# Exploring a nanobody against FlaF, mutant by mutant

The target is the flagellar biosynthesis regulator FlaF from Fodinicurvata, possibly a single domain of it.

Target sequence: MTDSISPSMSKAYLNAYAQAQSMRSVRSREADIFRRVIWGLKEARKSGERMQTVRAISDARRLWGVVHDSVVHPENHYPDQLKASLASIALTVLREVQSEEPDLDFLISVTASVGEGLDDAPSSSSAENS

Starting nanobody, numbered sequentially rather than by an antibody scheme: QVQLQESGGGLVQPGGSLRLSCAASGFIPDIISSRWYRQAPGEEREFVAFIFVKINLTNYADSVKGRFTISRDNGKNTLYLQMNSLKPEDTAVYFCVADRPGGGKSWGQGTQVTVSS

Folding the sequences together gives this model.
Amino acid sequence: MTDSISPSMSKAYLNAYAQAQSMRSVRSREADIFRRVIWGLKEARKSGERMQTVRAISDARRLWGVVHDSVVHPENHYPDQLKASLASIALTVLREVQSEEPDLDFLISVTASVGEGLDDAPSSSSAENS
Amino acid sequence: QVQLQESGGGLVQPGGSLRLSCAASGFIPDIISSRWYRQAPGEEREFVAFIFVKINLTNYADSVKGRFTISRDNGKNTLYLQMNSLKPEDTAVYFCVADRPGGGKSWGQGTQVTVSS
Repeated sequence: MTDSISPSMSKAYLNAYAQAQSMRSVRSREADIFRRVIWGLKEARKSGERMQTVRAISDARRLWGVVHDSVVHPENHYPDQLKASLASIALTVLREVQSEEPDLDFLISVTASVGEGLDDAPSSSSAENS
Repeated sequence: QVQLQESGGGLVQPGGSLRLSCAASGFIPDIISSRWYRQAPGEEREFVAFIFVKINLTNYADSVKGRFTISRDNGKNTLYLQMNSLKPEDTAVYFCVADRPGGGKSWGQGTQVTVSS
């Protein structure tokens, strides 16, 4: 008798993945990189400047290349469905950054979806509520 | 090659709802993700929502979050956009888009949504 997680993936599922994967310091570093890439993409969208856009897309490509390589690594022991899902997302994003006209809003939205899962680490420090 | 056809557009009053459909036909490889875009006259095309179909991962543009829901019929290669609490600024031609495995995008022809009192 085995309980199964719903096949639908959501921010909560990405959260559980991030928590299961992270040592505290590794999770914090990964979350910081996602935030920086999202910020760069948002600034490029706001400014419309070509060189800022090229730089932001290059940073996104680098981040998602690392994500892809991590989840396809032979020593990655995460559940198969999660690995396949993250690999699929990473490949879609990597193809988007190579397209003729990369969609900054799409890139921001998908990167934020994954990055928010990494940011949702348990906070025990100033959260003592009693 | 995937052929996409949107339907379900029309005229609705502010606060109303519409459900858009996007049917895929023709040669249909594994569709990894699908999106909705919209374009008002004289404006650039605007991202609305995406779905990664195997894991049902979705997200939305800030302007529609909480009001629009993207989903897919598992058995019919049909993408939906449920639009609630519609506003005049949602007036646009809405397009569905499929991300192809080899790169590039397949676009539908669009369906007009008009929100006016």

All structures and binding effects here are predictions; nothing has been measured.

## 1. Pro101Arg

Q: True or false: Pro101Arg, in CDR3, changes predicted binding very little.

A: False; predicted binding improves. Proline and arginine both hydrogen-bond to target Arg95 through their backbone, while binder Asn59 loses a hydrogen bond to target Ser109, so the contacts do not explain the gain. This mutant becomes the parent sequence, the best design so far and the basis for further replacements.

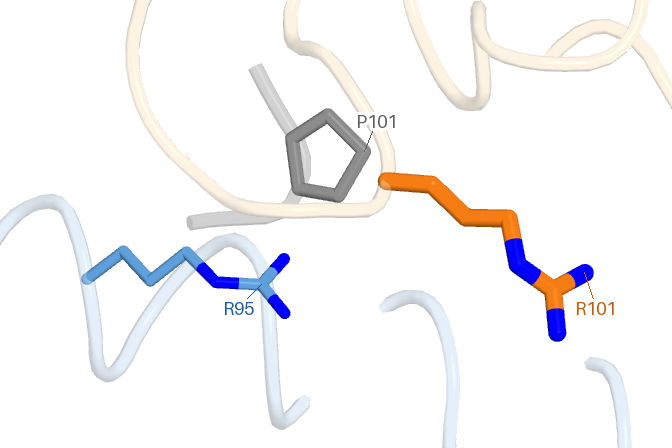
Pro101Arg beside target Arg95, with the old side chain in gray, the new one in orange and target residues in blue. Only one of the repeated predictions is pictured each time, with dashes for its possible hydrogen bonds; the text counts only contacts that most of the models share.

## 2. Ile55Ser

Q: Categorise Ile55Ser, in CDR2: is it predicted to be affinity-enhancing, affinity-reducing or affinity-neutral?

A: Strongly affinity-enhancing, by prediction. Isoleucine rests against target Ser85, whereas serine only grazes Ser85 and Ile89. A small polar side chain may be easier to accommodate beside this helix, though lighter contact alone does not explain so large a gain. Ser55 joins the parent sequence.

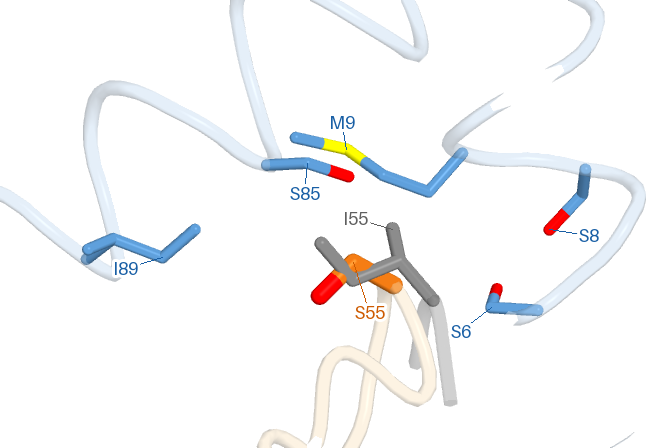
Ile55Ser with target Ser6, Ser8, Met9, Ser85 and Ile89.

## 3. Arg35Tyr

Q: Is Arg35Tyr, in CDR1, a neutral change as far as predicted binding goes?

A: No, it is predicted to be highly detrimental. Arginine forms a salt bridge with target Glu96 and lies against Phe106. The mutant cannot be placed reliably on FlaF, plausibly because uncharged tyrosine cannot replace that charge pair. Arg35 stays.

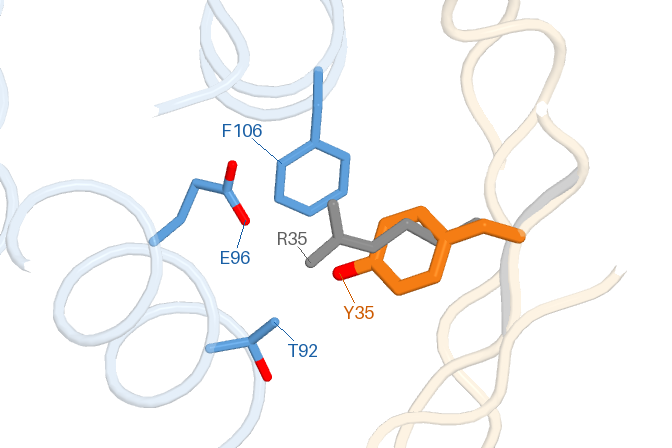
Arg35Tyr laid onto the parent's pose, with target Thr92, Glu96 and Phe106.

## 4. Phe50Leu

Q: How would you characterise the effect of Phe50Leu, in CDR2?

A: Unfavourable: predicted binding suffers badly. The phenylalanine ring sits against target Phe106, Ser109 and Val110, and no dependable binding arrangement emerges with leucine. Hydrophobicity alone seems insufficient, perhaps because this helical surface needs a broad, flat ring to cover it. Phe50 stays.

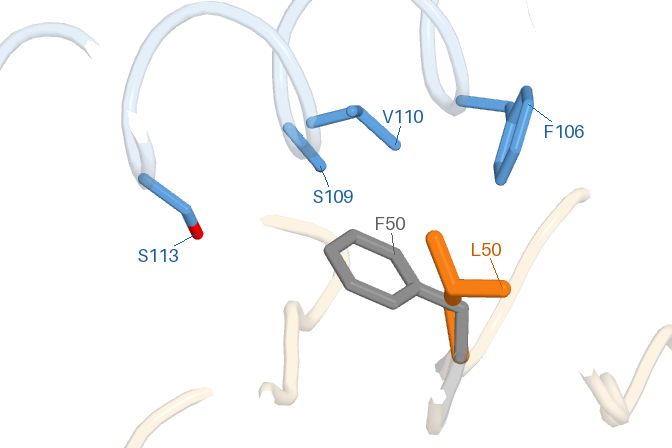
Phe50Leu laid onto the parent's pose, with target Phe106, Ser109, Val110 and Ser113.

## 5. Ser33Asn

Q: True or false: compared with the parent sequence, Ser33Asn in CDR1 changes predicted binding very little.

A: False; predicted binding deteriorates sharply. Serine only brushes target Thr92, yet with asparagine the nanobody's placement becomes uncertain. That faint contact does not explain the loss, although there may be too little room for a larger side chain. Ser33 stays.

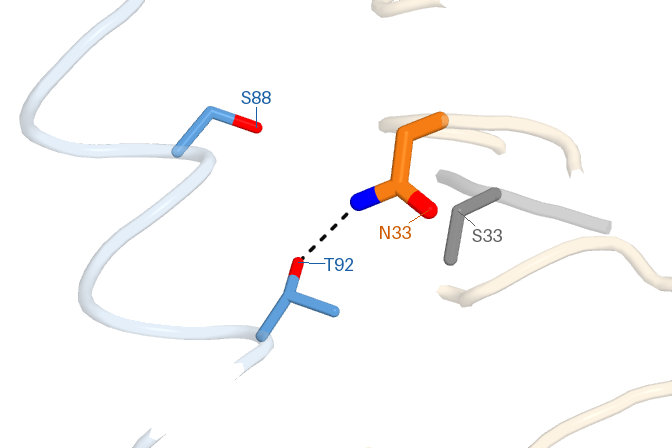
Ser33Asn with target Ser88 and Thr92.

## 6. Arg101Leu

Q: Is Arg101Leu, in CDR3, expected to enhance affinity, reduce it or leave it alone?

A: It reduces predicted affinity. The backbone hydrogen bond to target Arg95 survives, so it cannot explain why arginine beats both leucine and proline. The position may simply suit a polar side chain better. Arg101 stays.

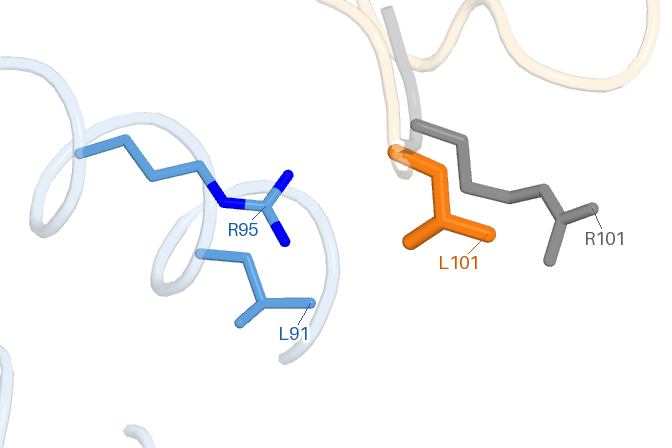
Arg101Leu with target Leu91 and Arg95.

## 7. Arg35Lys + Phe52Leu + Asn56Gly

Q: Is Arg35Lys + Phe52Leu + Asn56Gly, spanning CDR1 and CDR2, a neutral change?

A: No, it is very detrimental to predicted binding. In the parent, Arg35 pairs with target Glu96, Phe52 covers target Ile89, Thr92 and Val110, and Asn56 has no consistent partner. The mutant yields no trustworthy complex. Lysine keeps the charge but not arginine's shape, leucine removes a ring, and glycine may loosen the loop. Any could be responsible, and none is kept.

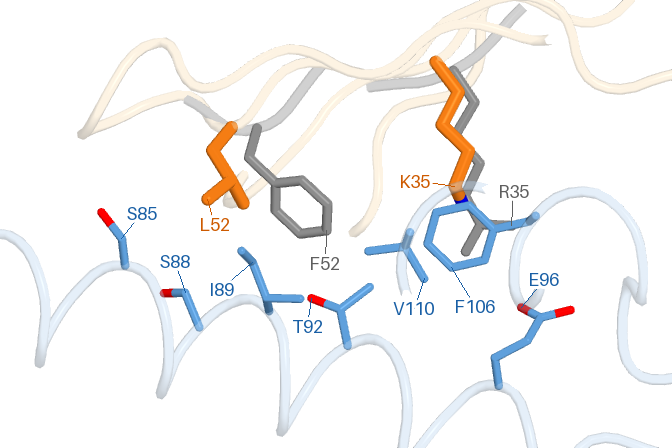
Phe52Leu and Arg35Lys with target residues including Ile89, Thr92, Glu96, Phe106 and Val110.

## 8. Phe50Glu + Phe52Thr + Asn56Thr

Q: Characterise the effect of Phe50Glu + Phe52Thr + Asn56Thr, all in CDR2.

A: Strongly unfavourable: predicted binding suffers. The two rings normally cover a largely hydrophobic patch including target Ile89, Phe106 and Val110, while binder Asn56 makes no lasting contact. The mutant's position on FlaF is unresolved. A charged glutamate and a small threonine probably suit that patch poorly, but the three effects cannot be separated. The parent sequence stands.

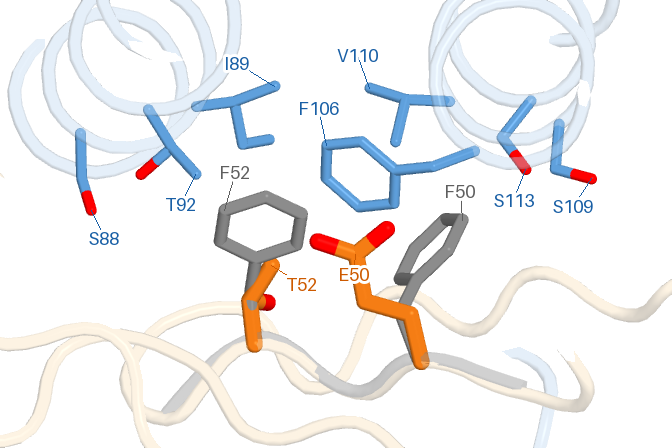
Phe52Thr and Phe50Glu laid onto the parent's pose, with target residues including Ile89, Thr92, Phe106 and Val110.

## 9. Asn56Thr

Q: True or false: Asn56Thr alone changes predicted binding very little.

A: False; predicted binding deteriorates. Neither residue holds a steady contact with FlaF, so the interface offers no direct explanation. Threonine branches close to the backbone and might alter the shape of CDR2. Asn56 stays.

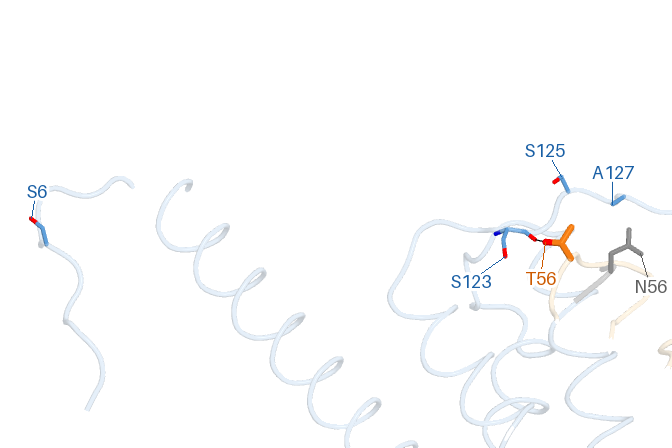
Asn56Thr with target Ser6, Ser123, Ser125 and Ala127.

## 10. Gly102Gln

Q: Categorise the predicted effect of Gly102Gln, in CDR3: affinity-enhancing, affinity-reducing or affinity-neutral.

A: Roughly affinity-neutral, as computed. Glycine and glutamine both just skim target Arg95, so the added side chain appears to find nothing useful to do. The parent sequence keeps Gly102.

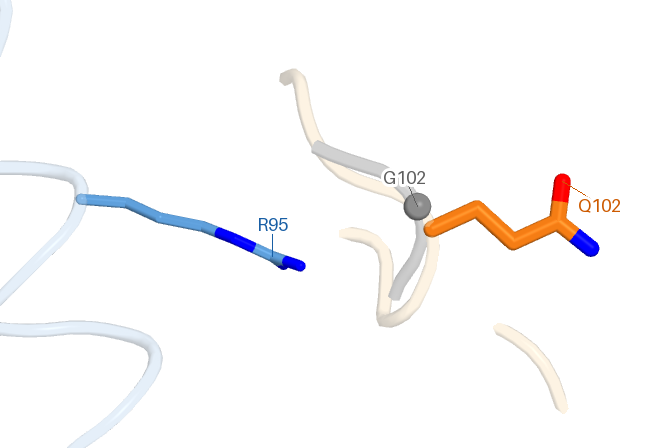
Gly102Gln with target Arg95.

## 11. Phe50Tyr + Ser55Asp + Gly102Gln

Q: Is Phe50Tyr + Ser55Asp + Gly102Gln, across CDR2 and CDR3, neutral for predicted binding?

A: No, it is predicted to be detrimental. Tyr50 preserves the ring's packing and adds hydrogen bonds to target Ser113 and the backbone of Ser109. Asp55 presses on target Ser85, which serine only grazed, and Gln102 remains at the fringe of target Arg95. Elsewhere, binder Leu57 meets target Ile89, and binder Asn59 regains its hydrogen bond to target Ser109.

The extra contacts do not account for the loss. Stripping water from a hydroxyl or carboxylate may cost more than they repay, but neither CDR2 replacement is tested alone. The mutant is dropped.

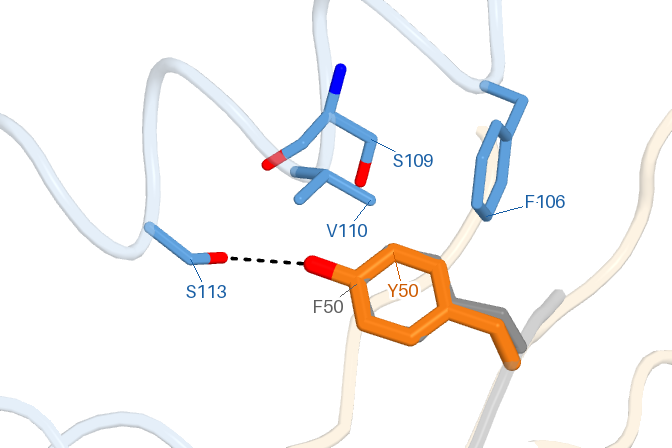
Phe50Tyr with target Phe106, Ser109, Val110 and Ser113.

## 12. Phe50Tyr + Asn56Met + Arg101Pro

Q: What is the effect of Phe50Tyr + Asn56Met + Arg101Pro, in the same two loops?

A: Unfavourable: predicted binding falls steeply. Tyr50 and binder Asn59 gain the same hydrogen bonds as in the previous mutant. Unlike asparagine, Met56 engages FlaF, lying against target Ile5 and hydrogen-bonding through its backbone to target Ser10. Pro101 keeps the backbone bond to target Arg95.

Again, the contacts leave the loss unexplained. Restoring proline reverses an earlier improvement and may contribute, but its share is unknown. None of the three is kept.

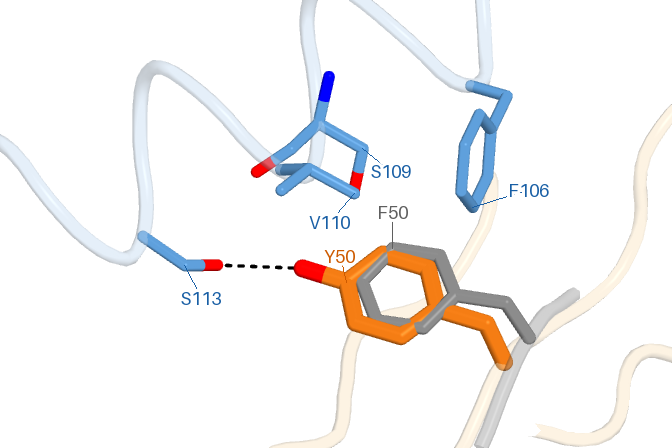
Phe50Tyr in this mutant, with target Phe106, Ser109, Val110 and Ser113.

## 13. Thr58Ser

Q: True or false: Thr58Ser, in CDR2, changes predicted binding very little.

A: True; the prediction is about the same. Both residues make only glancing contact with target Ser113, suggesting that threonine's extra methyl group matters little. Thr58 stays.

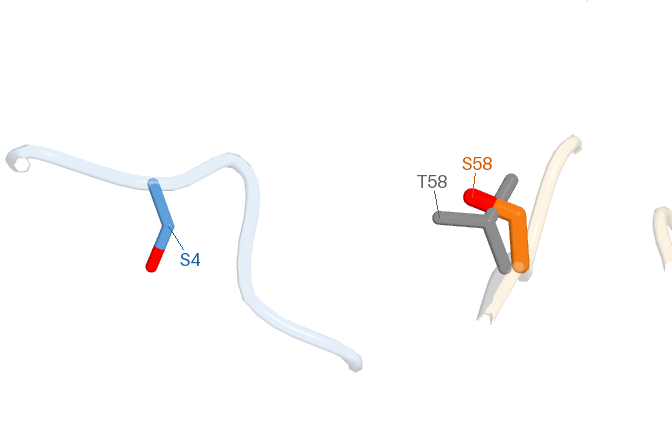
Thr58Ser with target Ser4.

## 14. Ile32Asp + Lys54Ile + Arg100Ile

Q: Is Ile32Asp + Lys54Ile + Arg100Ile, one replacement per CDR, expected to enhance affinity, reduce it or leave it unchanged?

A: It enhances predicted affinity. Ile32 hardly reaches target Ser88, Thr92 and Arg95, whereas Asp32 nestles against Ser88, hydrogen-bonds to it and forms a salt bridge with Arg95. Ile54 settles onto target Ala84 and Ser85, which lysine only brushed. Binder positions 100 and 101 both lose their backbone hydrogen bonds to target Arg95, while binder Asn59 recovers its bond to target Ser109.

The new charge pair and closer packing plausibly outweigh the losses, though no single replacement can be credited. All three enter the parent sequence.

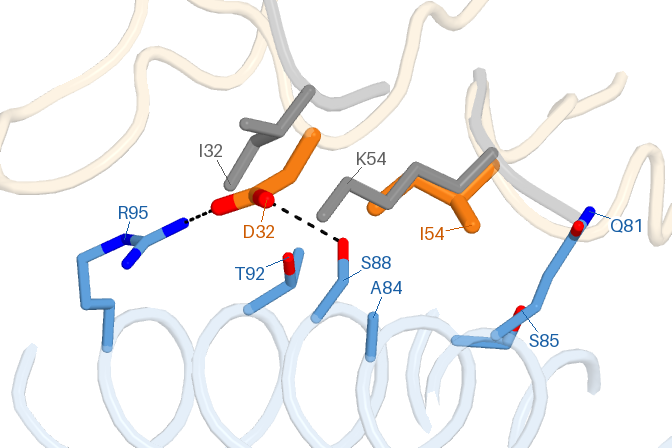
Ile32Asp and Lys54Ile with target residues including Ala84, Ser85, Ser88 and Arg95.

## 15. Arg35Thr + Phe50Leu + Leu57Phe

Q: Is Arg35Thr + Phe50Leu + Leu57Phe, in CDR1 and CDR2, a neutral change?

A: No, it is severely detrimental to predicted binding. It removes the arginine paired with target Glu96 and the ring covering target Phe106, Ser109 and Val110, and enlarges the leucine resting on target Ser113. The resulting complex is too uncertain to interpret. Phe50Leu alone was very damaging in an earlier parent, so this says little about Leu57Phe. The parent sequence stands.

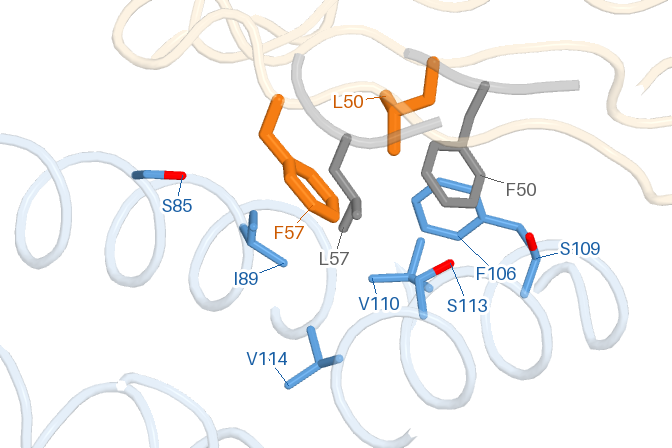
Phe50Leu and Leu57Phe with target residues including Ile89, Phe106, Val110 and Ser113.

## 16. Arg35Met

Q: Characterise the effect of Arg35Met, in CDR1.

A: Unfavourable: predicted binding suffers greatly. Methionine still lies against target Phe106, but the salt bridge to target Glu96 is gone. The surrounding interface shifts too: binder Tyr37 lets go of target Asp103, binder Asn59 loses a hydrogen bond to target Ser109, and binder Glu44 approaches the like-charged target Glu101. New backbone hydrogen bonds from binder Phe47 and Tyr60, to target Asp103 and Ser109 respectively, apparently fail to compensate. Packing alone seems inadequate here, and Arg35 stays.

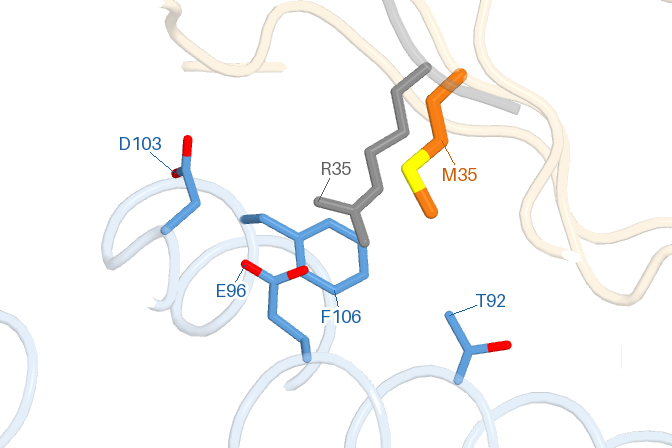
Arg35Met with target Thr92, Glu96, Asp103 and Phe106.

## The resulting design

The best design is mutant 14, carrying Ile32Asp + Lys54Ile + Ile55Ser + Arg100Ile + Pro101Arg relative to the start. Its predicted binding is far better than the starting nanobody's, and its interface is modelled with confidence.

Final sequence: QVQLQESGGGLVQPGGSLRLSCAASGFIPDIDSSRWYRQAPGEEREFVAFIFVISNLTNYADSVKGRFTISRDNGKNTLYLQMNSLKPEDTAVYFCVADIRGGGKSWGQGTQVTVSS

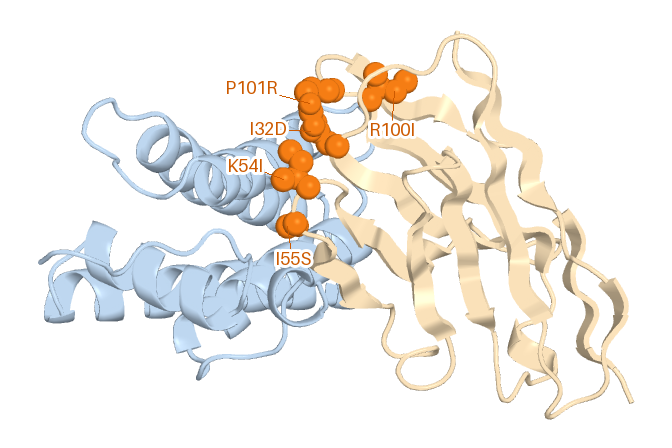
The whole final complex, with FlaF in pale blue, the nanobody in pale orange and side chains that differ from the start as orange spheres.

## What FlaF wants from a binder

The predictions favour an aromatic core laid across FlaF's helices. Binder Phe50 covers target Phe106, Ser109 and Val110, binder Phe52 covers target Ile89, Thr92 and Val110, and framework Phe47 adds packing around target Phe106. Binder Tyr37 hydrogen-bonds to target Asp103, and binder Asn59 to target Ser109 and Ser113. Of these binder positions, only 50 is tested alone.

They also favour complementary charges around that core. Binder Arg35, alongside Lys105, pairs with target Glu96, and every mutant replacing that arginine fares far worse. Binder Asp32 pairs with target Arg95 in a favourable combination with hydrophobic Ile54 and Ile100. Small, polar Ser55 and charged Arg101 each improve the nanobody's predicted binding, for reasons the contacts leave open.

The changes to avoid, by these predictions, are replacing binder Arg35, shrinking the central rings, and introducing asparagine at 33 or threonine at 56. Residues with little target contact can still matter, and extra hydrogen bonds do not guarantee better predicted binding.